The target was isoform 2 of the mannose-specific lectin from Mesangiospermae.

Target sequence: MGRTTSSPKAMMRIATVAAILTILASTCMARNVLTNGEGLYAGQSLDVEQYKFIMQDDCNLVLYEYSTPIWASNTGVTGKNGCRAVMQRDGNFVVYDVNGRPVWASNSVRGNGNYILVLQKDRNVVIYGSDIWSTGTLLEHRVPTSFY

Starting minibinder: SLVEGTLQAISVARGYVKKKNPTARGASELMDVIANAYAAFEAEYGGDPSKESIFEALEEVYEQLEELYERLIRQQ

Predicted structure:
């Protein structure tokens, strides 16, 4: 009811785009954003189109295109289970083991602020806020074969 | 929470609009983030007058990102 705006053209554009995206989201879209304090527990993922960014049960954080791993934290060899990847309020994205010890980090501390981590349709994973880190997996990049 | 996450997405998008060296890709990706946030927020809080300012902020920042995007692609 109180959603009226002073700009009918802007509201019409938003409503049209939102309706189209809502229809597509209800048929094929999945969650692709972490906000401050959110994380991926073991087995949880961000997903968009053919891309999956998953905190695996083996404590490896992996970006897949379909079934092909294209980037990994390479922490699966630590022998740890129950790891959790957290988008922190300080701008760092960190994988913690069950004891709260960090096993991997994006090393993107910028200070307390508002940050979001986005799995993008261009295959990249980017932290926005201070524009400080990505996986470097834009479609113009080759998939490193060593991440398997 | 959905409210807190939505406000954070708005804040990040507002910062991007004012960024010194934004990219058309970044603007486009954040437009998608804001549109999806709008859809999710409307599904939960549609018709709730106490949330009007958040809906308005989502609409406003989406328009600002769109204007930024259009400007950046014209410069290419």
């Amino acid at each position: 009811m109180g959603r009226t705006t002073s700009s009918p053209k802007a509201m019409m554009r938003i409503a049209t785009v939102a309706a189209i995206l809502t229809i597509l989201a209800s048929t094929c879209m999945a969650r692709n954003v972490l906000t401050n304090g959110e994380g991926l527990y073991a087995g949880q993922s961000l997903d968009v189109e053919q891309y999956k960014f998953i905190m695996q049960d083996d404590c490896n954080l992996v970006l897949y295109e379909y079934s092909t791993p294209i980037w990994a934290s390479n922490t699966g060899v630590t022998g740890k289970n129950g790891c959790r990847a957290v988008m922190q309020r300080d701008g760092n994205f960190v994988v913690y083991d069950v004891n709260g010890r960090p096993v991997w980090a994006s090393n993107s501390v910028r200070g307390n602020g508002n940050y979001i981590l986005v799995l993008q349709k261009d295959r990249n994973v980017v932290i926005y806020g201070s524009d400080i880190w990505s996986t470097g997996t834009l479609l113009e990049h080759r998939v490193p074969t060593s991440f398997y | 929470s959905l409210v807190e996450g939505t406000l954070q997405a708005i804040s990040v998008a507002r910062g991007y609009v004012k960024k010194k060296n934004p990219t058309a890709r970044g603007a486009s990706e954040l437009m998608d983030v804001i549109a999806n946030a709008y859809a999710a927020f409307e599904a939960e809080y549609g018709g709730d007058p106490s949330k009007e300012s958040i809906f308005e902020a989502l609409e406003e920042v989406y328009e600002q990102l769109e204007e930024l995007y259009e400007r950046l692609i014209r410069q290419q």

All structures and changes in binding described here were predicted by computation, and none was checked by experiment.

## Mutant 1: positions 11, 30, 59 and 66

The first mutant changed the binder's serine 11 to proline, leucine 30 to lysine, glutamate 59 to glutamine and glutamate 66 to alanine. It badly underperformed the starting design in silico, with no reliable binding pose. Ser11, in the binder's first helix, had hydrogen-bonded to the target's Asn114, and Leu30, in the second, had rested against its Tyr128. Losing either contact could have mattered.

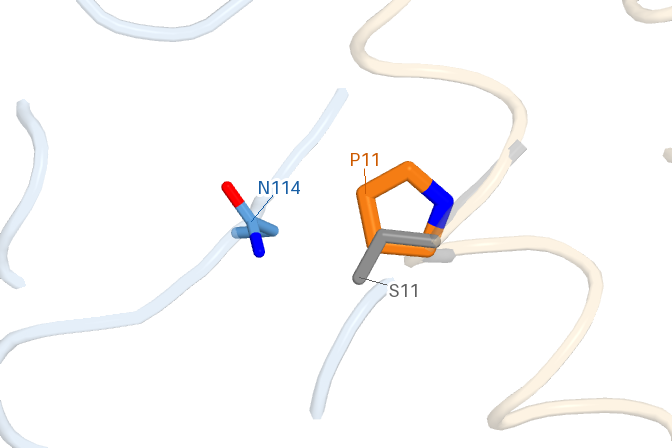
Serine 11 to proline, overlaid on the parent's pose by the target's Asn114, with the old side chain gray, the new one orange and target residues blue. Here and below, any dashes link polar atoms that lie close in one sampled model; the description keeps to bonds found in a majority of the models.

## Mutant 2: positions 11, 26, 30 and 47

Serine 11 to lysine, glycine 26 to valine, leucine 30 to arginine and glycine 47 to glutamate were together predicted to destabilize the complex severely. Again no convincing pose emerged. Both mutants so far had put a charge where Leu30 met the target's Tyr128 ring, a plausible cause that neither isolated.

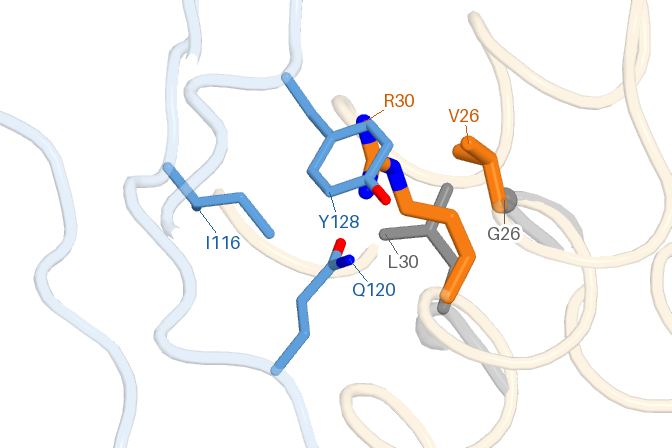
Leucine 30 to arginine and glycine 26 to valine, overlaid on the parent's pose near the target's Ile116, Gln120 and Tyr128.

## Mutant 3: positions 59 and 66

Changing glutamate 59 to lysine and glutamate 66 to aspartate made no real difference in silico. Neither of these third-helix positions held a steady contact before or after, which probably explains why even a charge reversal was tolerated.

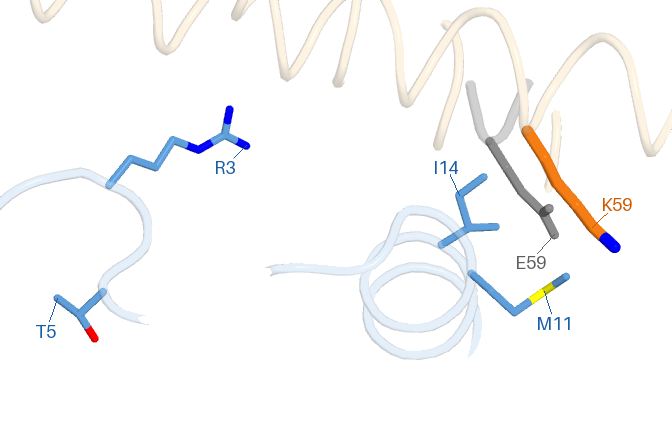
Glutamate 59 to lysine, with the target's Arg3, Thr5, Met11 and Ile14.

## Mutant 4: position 12

With valine 12 to lysine, the binder underperformed by a wide margin in silico. Val12, in the first helix, had nestled among the target's Asn114, Tyr115, Ile116 and Tyr128. A long, charged side chain presumably suited this largely nonpolar patch poorly, and no dependable pose remained.

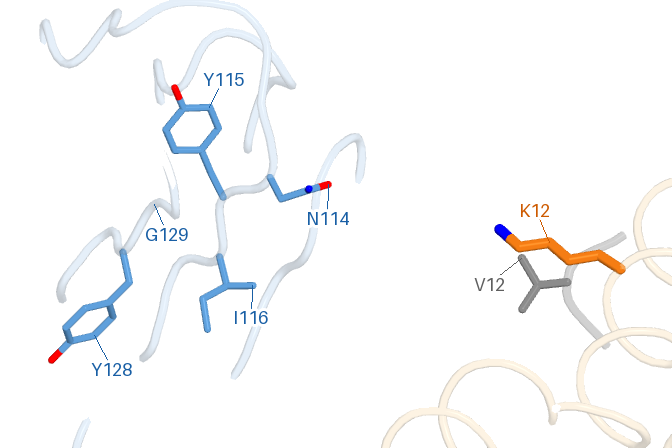
Valine 12 to lysine, with the target's Asn114, Tyr115, Ile116 and Tyr128.

## Mutant 5: positions 30 and 42

Leucine 30 to valine, paired with glutamate 42 to glutamine, was predicted to destabilize the complex. Val30 still reached the target's Tyr128, while position 42 stayed out of contact. The binder shifted, bringing its Val33 against the target's Ile116. The shorter side chain may have covered the tyrosine less well.

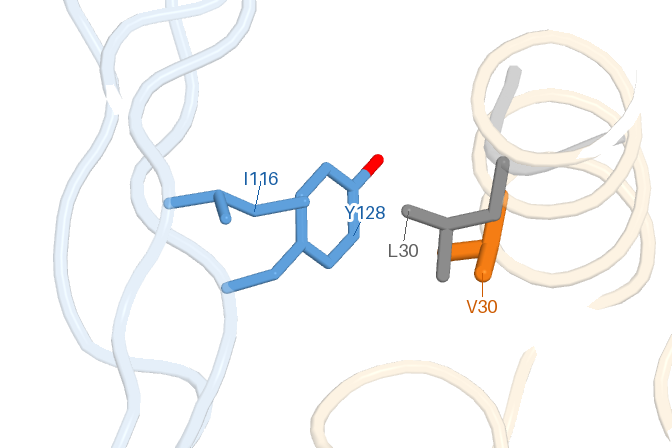
Leucine 30 to valine, with the target's Ile116 and Tyr128.

## Mutant 6: position 12

Valine 12 to glutamine sharply underperformed in silico. Like lysine, it left no credible pose in place of valine's packing around the target's Ile116 and Tyr128. Glutamine is uncharged, so length or polarity alone seemed enough to spoil the fit.

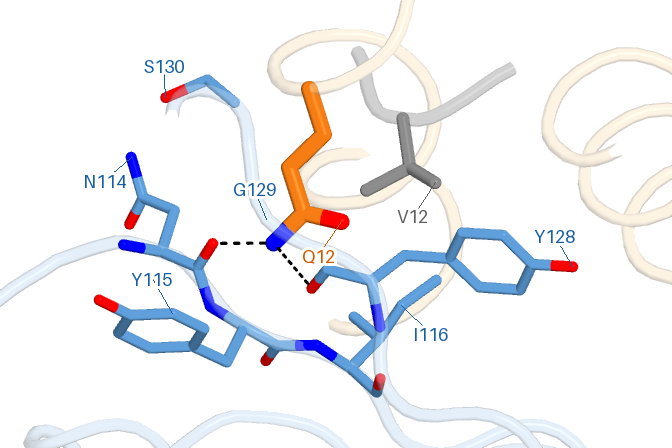
Valine 12 to glutamine, with the target's Asn114, Tyr115, Ile116 and Tyr128.

## Mutant 7: position 66

Glutamate 66 to tyrosine left predicted stability essentially unchanged. The new ring lay against the target's Pro8 and Met11, where glutamate had made no lasting contact. Extra packing out on the third helix apparently added little.

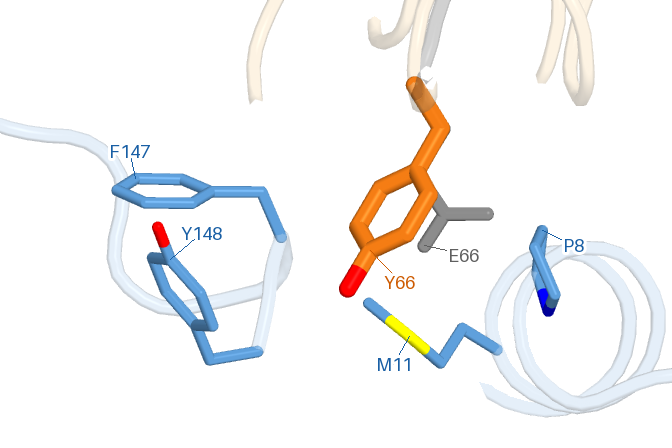
Glutamate 66 to tyrosine, with the parent overlaid on the new pose near the target's Pro8 and Met11.

## Mutant 8: position 26

Glycine 26 to asparagine was predicted to stabilize the complex, and this mutant became the parent. Gly26, in the second helix, had only grazed the target's Tyr128. Asn26 packed against that ring and hydrogen-bonded to both it and the target's Gln120. The binder's Glu29 also gained a hydrogen bond to the backbone of the target's Lys121. A short amide, able to donate and accept hydrogen bonds, seemed well matched to this polar spot.

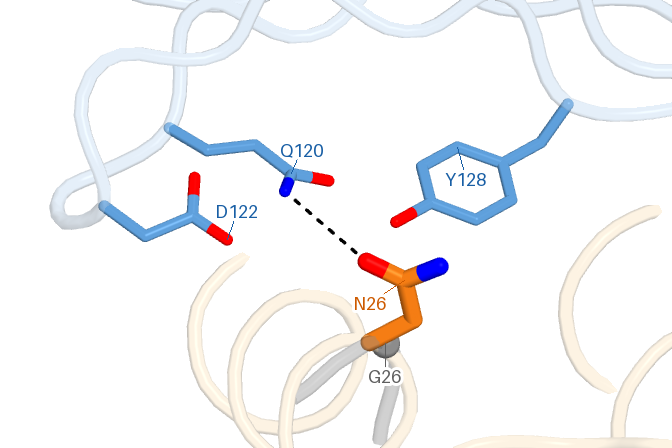
Glycine 26 to asparagine, with the target's Gln120, Asp122 and Tyr128.

## Mutant 9: positions 9, 11, 25 and 56

This mutant combined alanine 9 to valine, serine 11 to histidine, arginine 25 to lysine and glutamate 56 to arginine. In silico it roughly matched the parent. His11 kept the packing against the target's Asn114 but not the hydrogen bond, Lys25 only brushed its Asp122, and Val9 made glancing contacts. A new hydrogen bond from Arg56 to the target's Thr4 may have offset the losses.

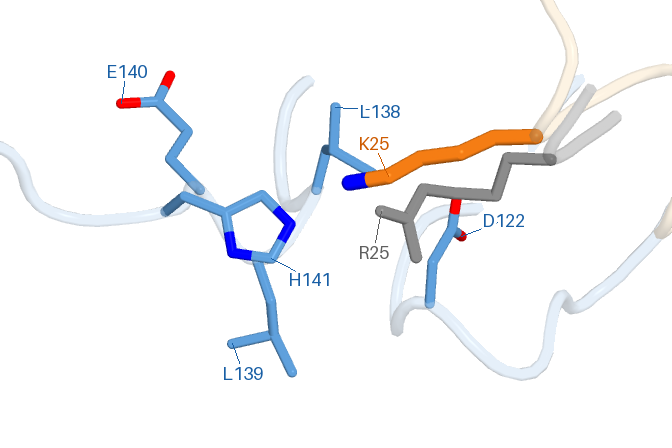
Arginine 25 to lysine, with the target's Asp122 and Leu138.

## Mutant 10: position 12

Valine 12 to proline was predicted to be about neutral. Pro12 retained valine's contacts with the target's Asn114, Tyr115, Ile116 and Tyr128, although the binder moved and its Gln8 left the target's Asn36. Proline often disrupts helices, but being compact and nonpolar probably let it fit here.

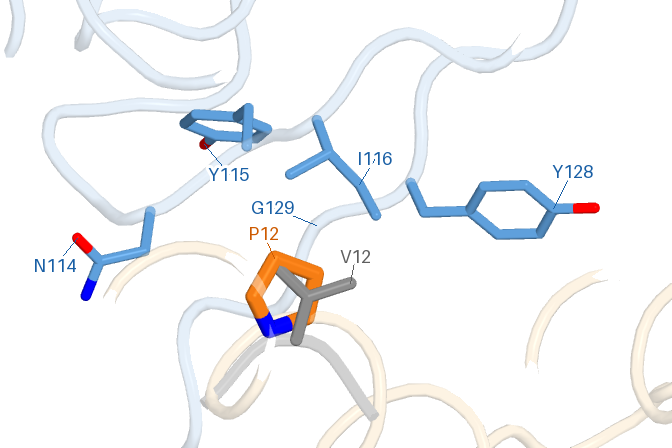
Valine 12 to proline, with the target's Asn114, Tyr115, Ile116 and Tyr128.

## Mutant 11: positions 26 and 62

A large destabilization was predicted for asparagine 26 to methionine with tyrosine 62 to isoleucine. Met26 still lay against the target's Tyr128 but lost the hydrogen bonds to it and Gln120, suggesting that packing alone was insufficient. The third-helix edit also removed a contact with the target's Ile14, so it may have contributed.

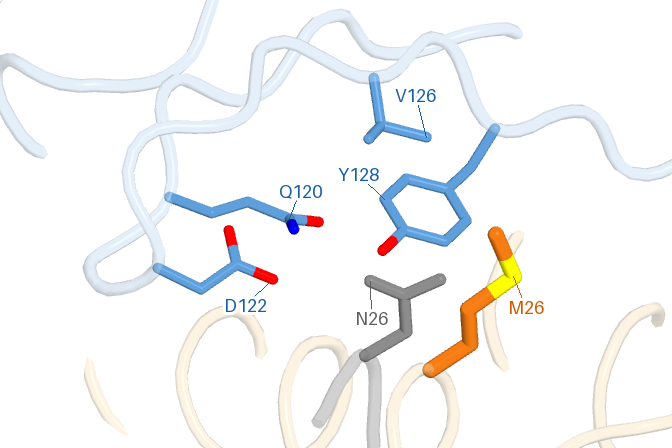
Asparagine 26 to methionine, with the target's Gln120, Asp122 and Tyr128.

## Mutant 12: positions 29 and 37

Glutamate 29 to lysine and alanine 37 to serine, both in the second helix, heavily underperformed in silico and gave no trustworthy pose. Ala37 had made no steady contact. Glu29 had packed against the target's Gln120 and Lys121 and hydrogen-bonded to the backbone of its Lys121 and Asp122. Those bonds, which lysine cannot accept, likely outweighed any repulsion between Glu29 and the acidic Asp122.

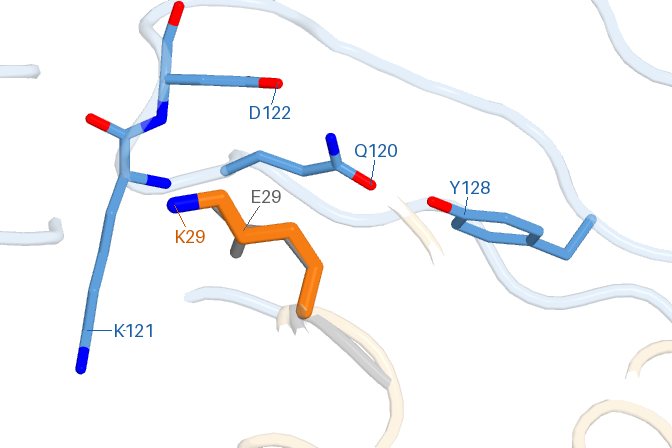
Glutamate 29 to lysine, overlaid on the parent's pose near the target's Gln120, Lys121 and Asp122.

## Mutant 13: positions 8 and 56

The binder carrying glutamine 8 to tyrosine and glutamate 56 to aspartate underperformed in silico. Position 8, in the first helix, traded a hydrogen bond to the target's Asn36 backbone for packing across its Thr35, Asn36 and Asn114. Position 56 stayed clear. The pose shifted, and the ring may have been too bulky.

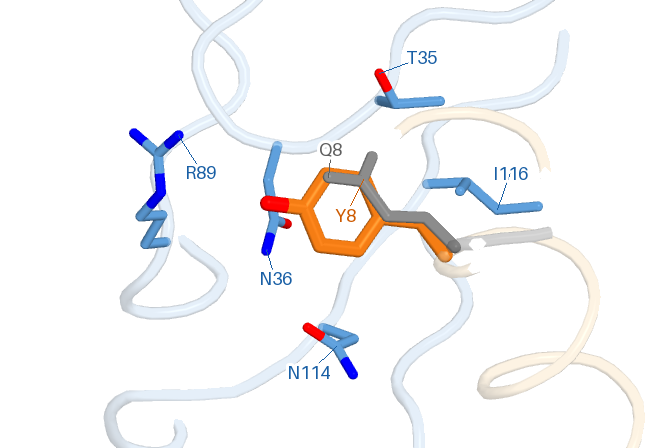
Glutamine 8 to tyrosine, with the target's Thr35, Asn36 and Asn114.

## Mutant 14: positions 6 and 30

Threonine 6 to asparagine plus leucine 30 to isoleucine had little predicted effect. Position 6 remained off the interface, and Ile30 took over the contact with the target's Tyr128. Unlike valine, isoleucine preserves leucine's size, which may have been what counted.

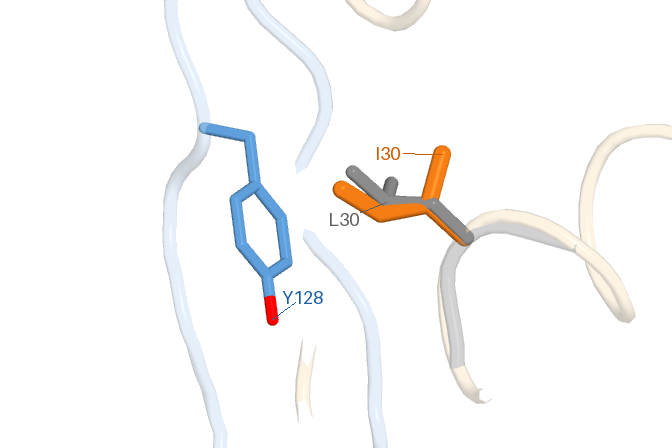
Leucine 30 to isoleucine, with the parent overlaid on the new pose beside the target's Tyr128.

## Mutant 15: positions 2, 12, 16 and 63

Leucine 2 to tyrosine, valine 12 to isoleucine, tyrosine 16 to tryptophan and glutamate 63 to asparagine were predicted to destabilize the complex greatly. Ile12 and Trp16 kept their partners, including the target's Tyr128, while the other two positions made no steady contact. However, the binder's Ser11 stopped packing against the target's Asn114, and Asn26 lost its hydrogen bond to the target's Gln120. Added bulk in the first helix may have nudged the binder out of place.

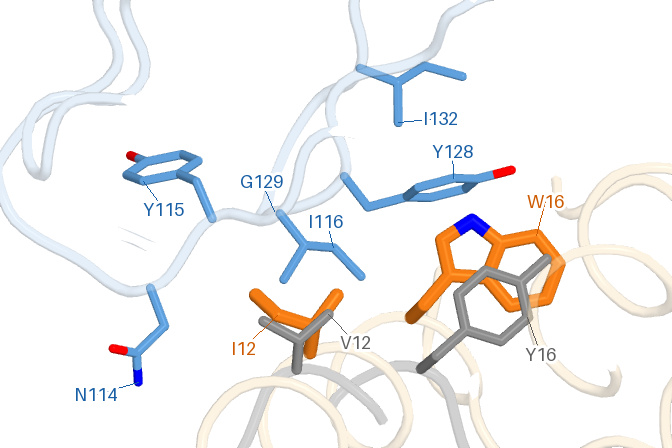
Valine 12 to isoleucine and tyrosine 16 to tryptophan, with the target's Asn114, Ile116 and Tyr128.

## Mutant 16: positions 5 and 8

Glycine 5 to arginine and glutamine 8 to isoleucine outperformed the parent in silico, and both were carried forward. Gly5 had scarcely reached the target's Thr35, whereas Arg5 packed against it and formed a salt bridge with the target's Glu38. Ile8 gave up glutamine's hydrogen bond and covered the same residues as tyrosine had, with less bulk. The binder's Arg25 slipped off the target's Asp122. Either edit could have supplied the gain.

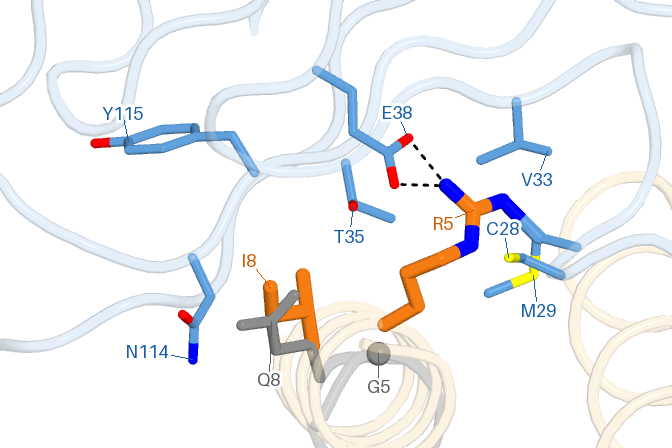
Glycine 5 to arginine and glutamine 8 to isoleucine, with the target's Thr35, Glu38 and Asn114.

## Mutant 17: positions 29 and 40

Glutamate 29 to aspartate, alongside alanine 40 to glutamine, was predicted to destabilize the complex. Position 40 stayed out of contact. Asp29 kept the hydrogen bond to the target's Lys121 backbone, but lost the packing against that residue and the bond to Asp122, whose like charge remained close. Glutamate's extra reach appeared to matter.

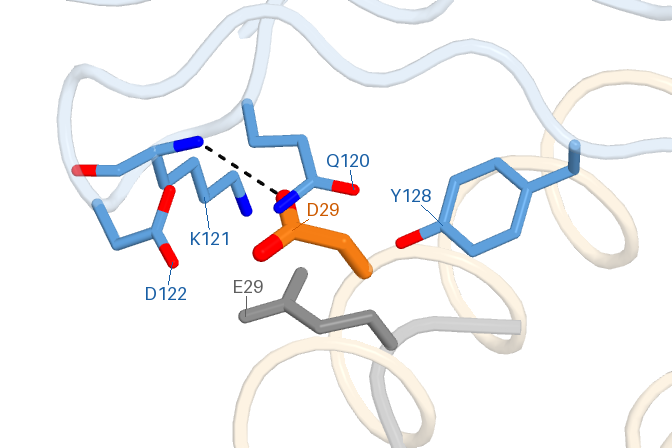
Glutamate 29 to aspartate, with the target's Gln120, Lys121 and Asp122.

## Mutant 18: positions 9, 25, 42 and 53

Alanine 9 to isoleucine, arginine 25 to asparagine, glutamate 42 to aspartate and serine 53 to lysine were together predicted to stabilize the complex, giving a new parent. Ile9 added packing against the target's Thr35, and Asn25 hydrogen-bonded to its Asp122, which arginine had been only skimming. The binder's Arg5 swapped its packing against the target's Glu38 for a hydrogen bond to the target's Val33 backbone. Positions 42 and 53 made no steady contact, so the first two edits were the likelier contributors.

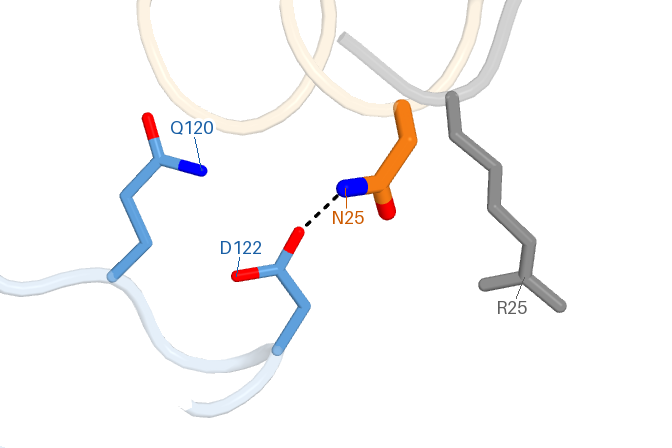
Arginine 25 to asparagine, with the target's Gln120 and Asp122.

## Mutant 19: positions 8, 19, 30 and 59

Isoleucine 8 to valine, lysine 19 to aspartate, leucine 30 to isoleucine and glutamate 59 to aspartate performed on a par with the parent in silico. Val8 and Ile30 kept their packing partners, and loop position 19 remained off the interface. Asp59 lost a salt bridge that glutamate had by then formed with the target's Arg13, at no evident cost.

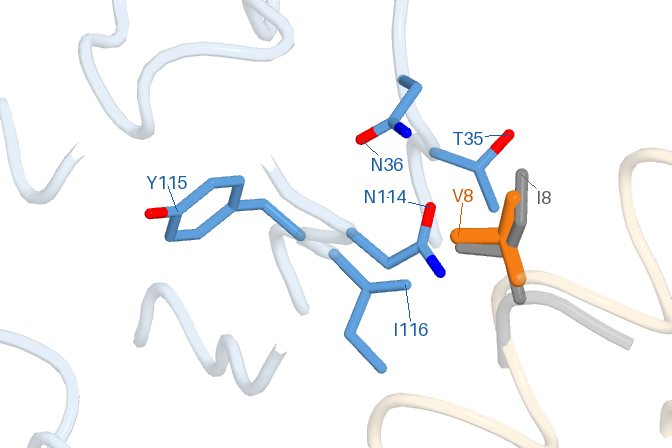
Isoleucine 8 to valine, with the target's Thr35, Asn36 and Asn114.

## What the target wants

Mutant 18, which included the edits of mutants 8 and 16, was the best design. It far outperformed the start in silico, with a confidently modelled interface.

Final sequence: SLVERTLIIISVARGYVKKKNPTANNASELMDVIANAYAAFDAEYGGDPSKEKIFEALEEVYEQLEELYERLIRQQ

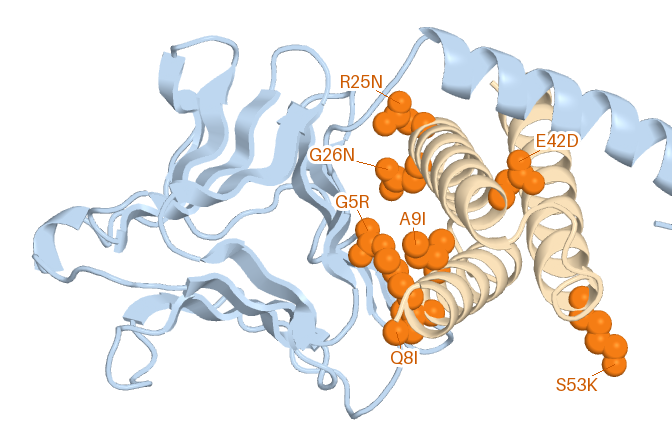
The final complex, with the target pale blue, the binder pale orange and side chains that differ from the start as orange spheres.

On the binder's first helix, the predictions favored a compact, nonpolar residue at position 12, facing the target's Ile116 and Tyr128. They also favored branched aliphatic residues at 8 and 9 against the target's Thr35, and arginine at 5 for its Glu38, though these were tested only in combinations. The binder's Ser11 and Tyr16 stayed against the target's Asn114 and Tyr128, respectively.

On the second helix, they favored asparagine at 26 to bridge the target's Gln120 and Tyr128, glutamate at 29 for the backbone of its Lys121 and Asp122, and leucine or isoleucine at 30. Asparagine at 25 probably helped too. Third-helix contacts generally seemed less important.

The clearest thing to avoid was a long, polar side chain at position 12. Mutants with several edits also argued against extra bulk at 12 and 16 together, an aromatic ring at 8, a nonpolar side chain at 26, and a shortened or positively charged residue at 29 or 30.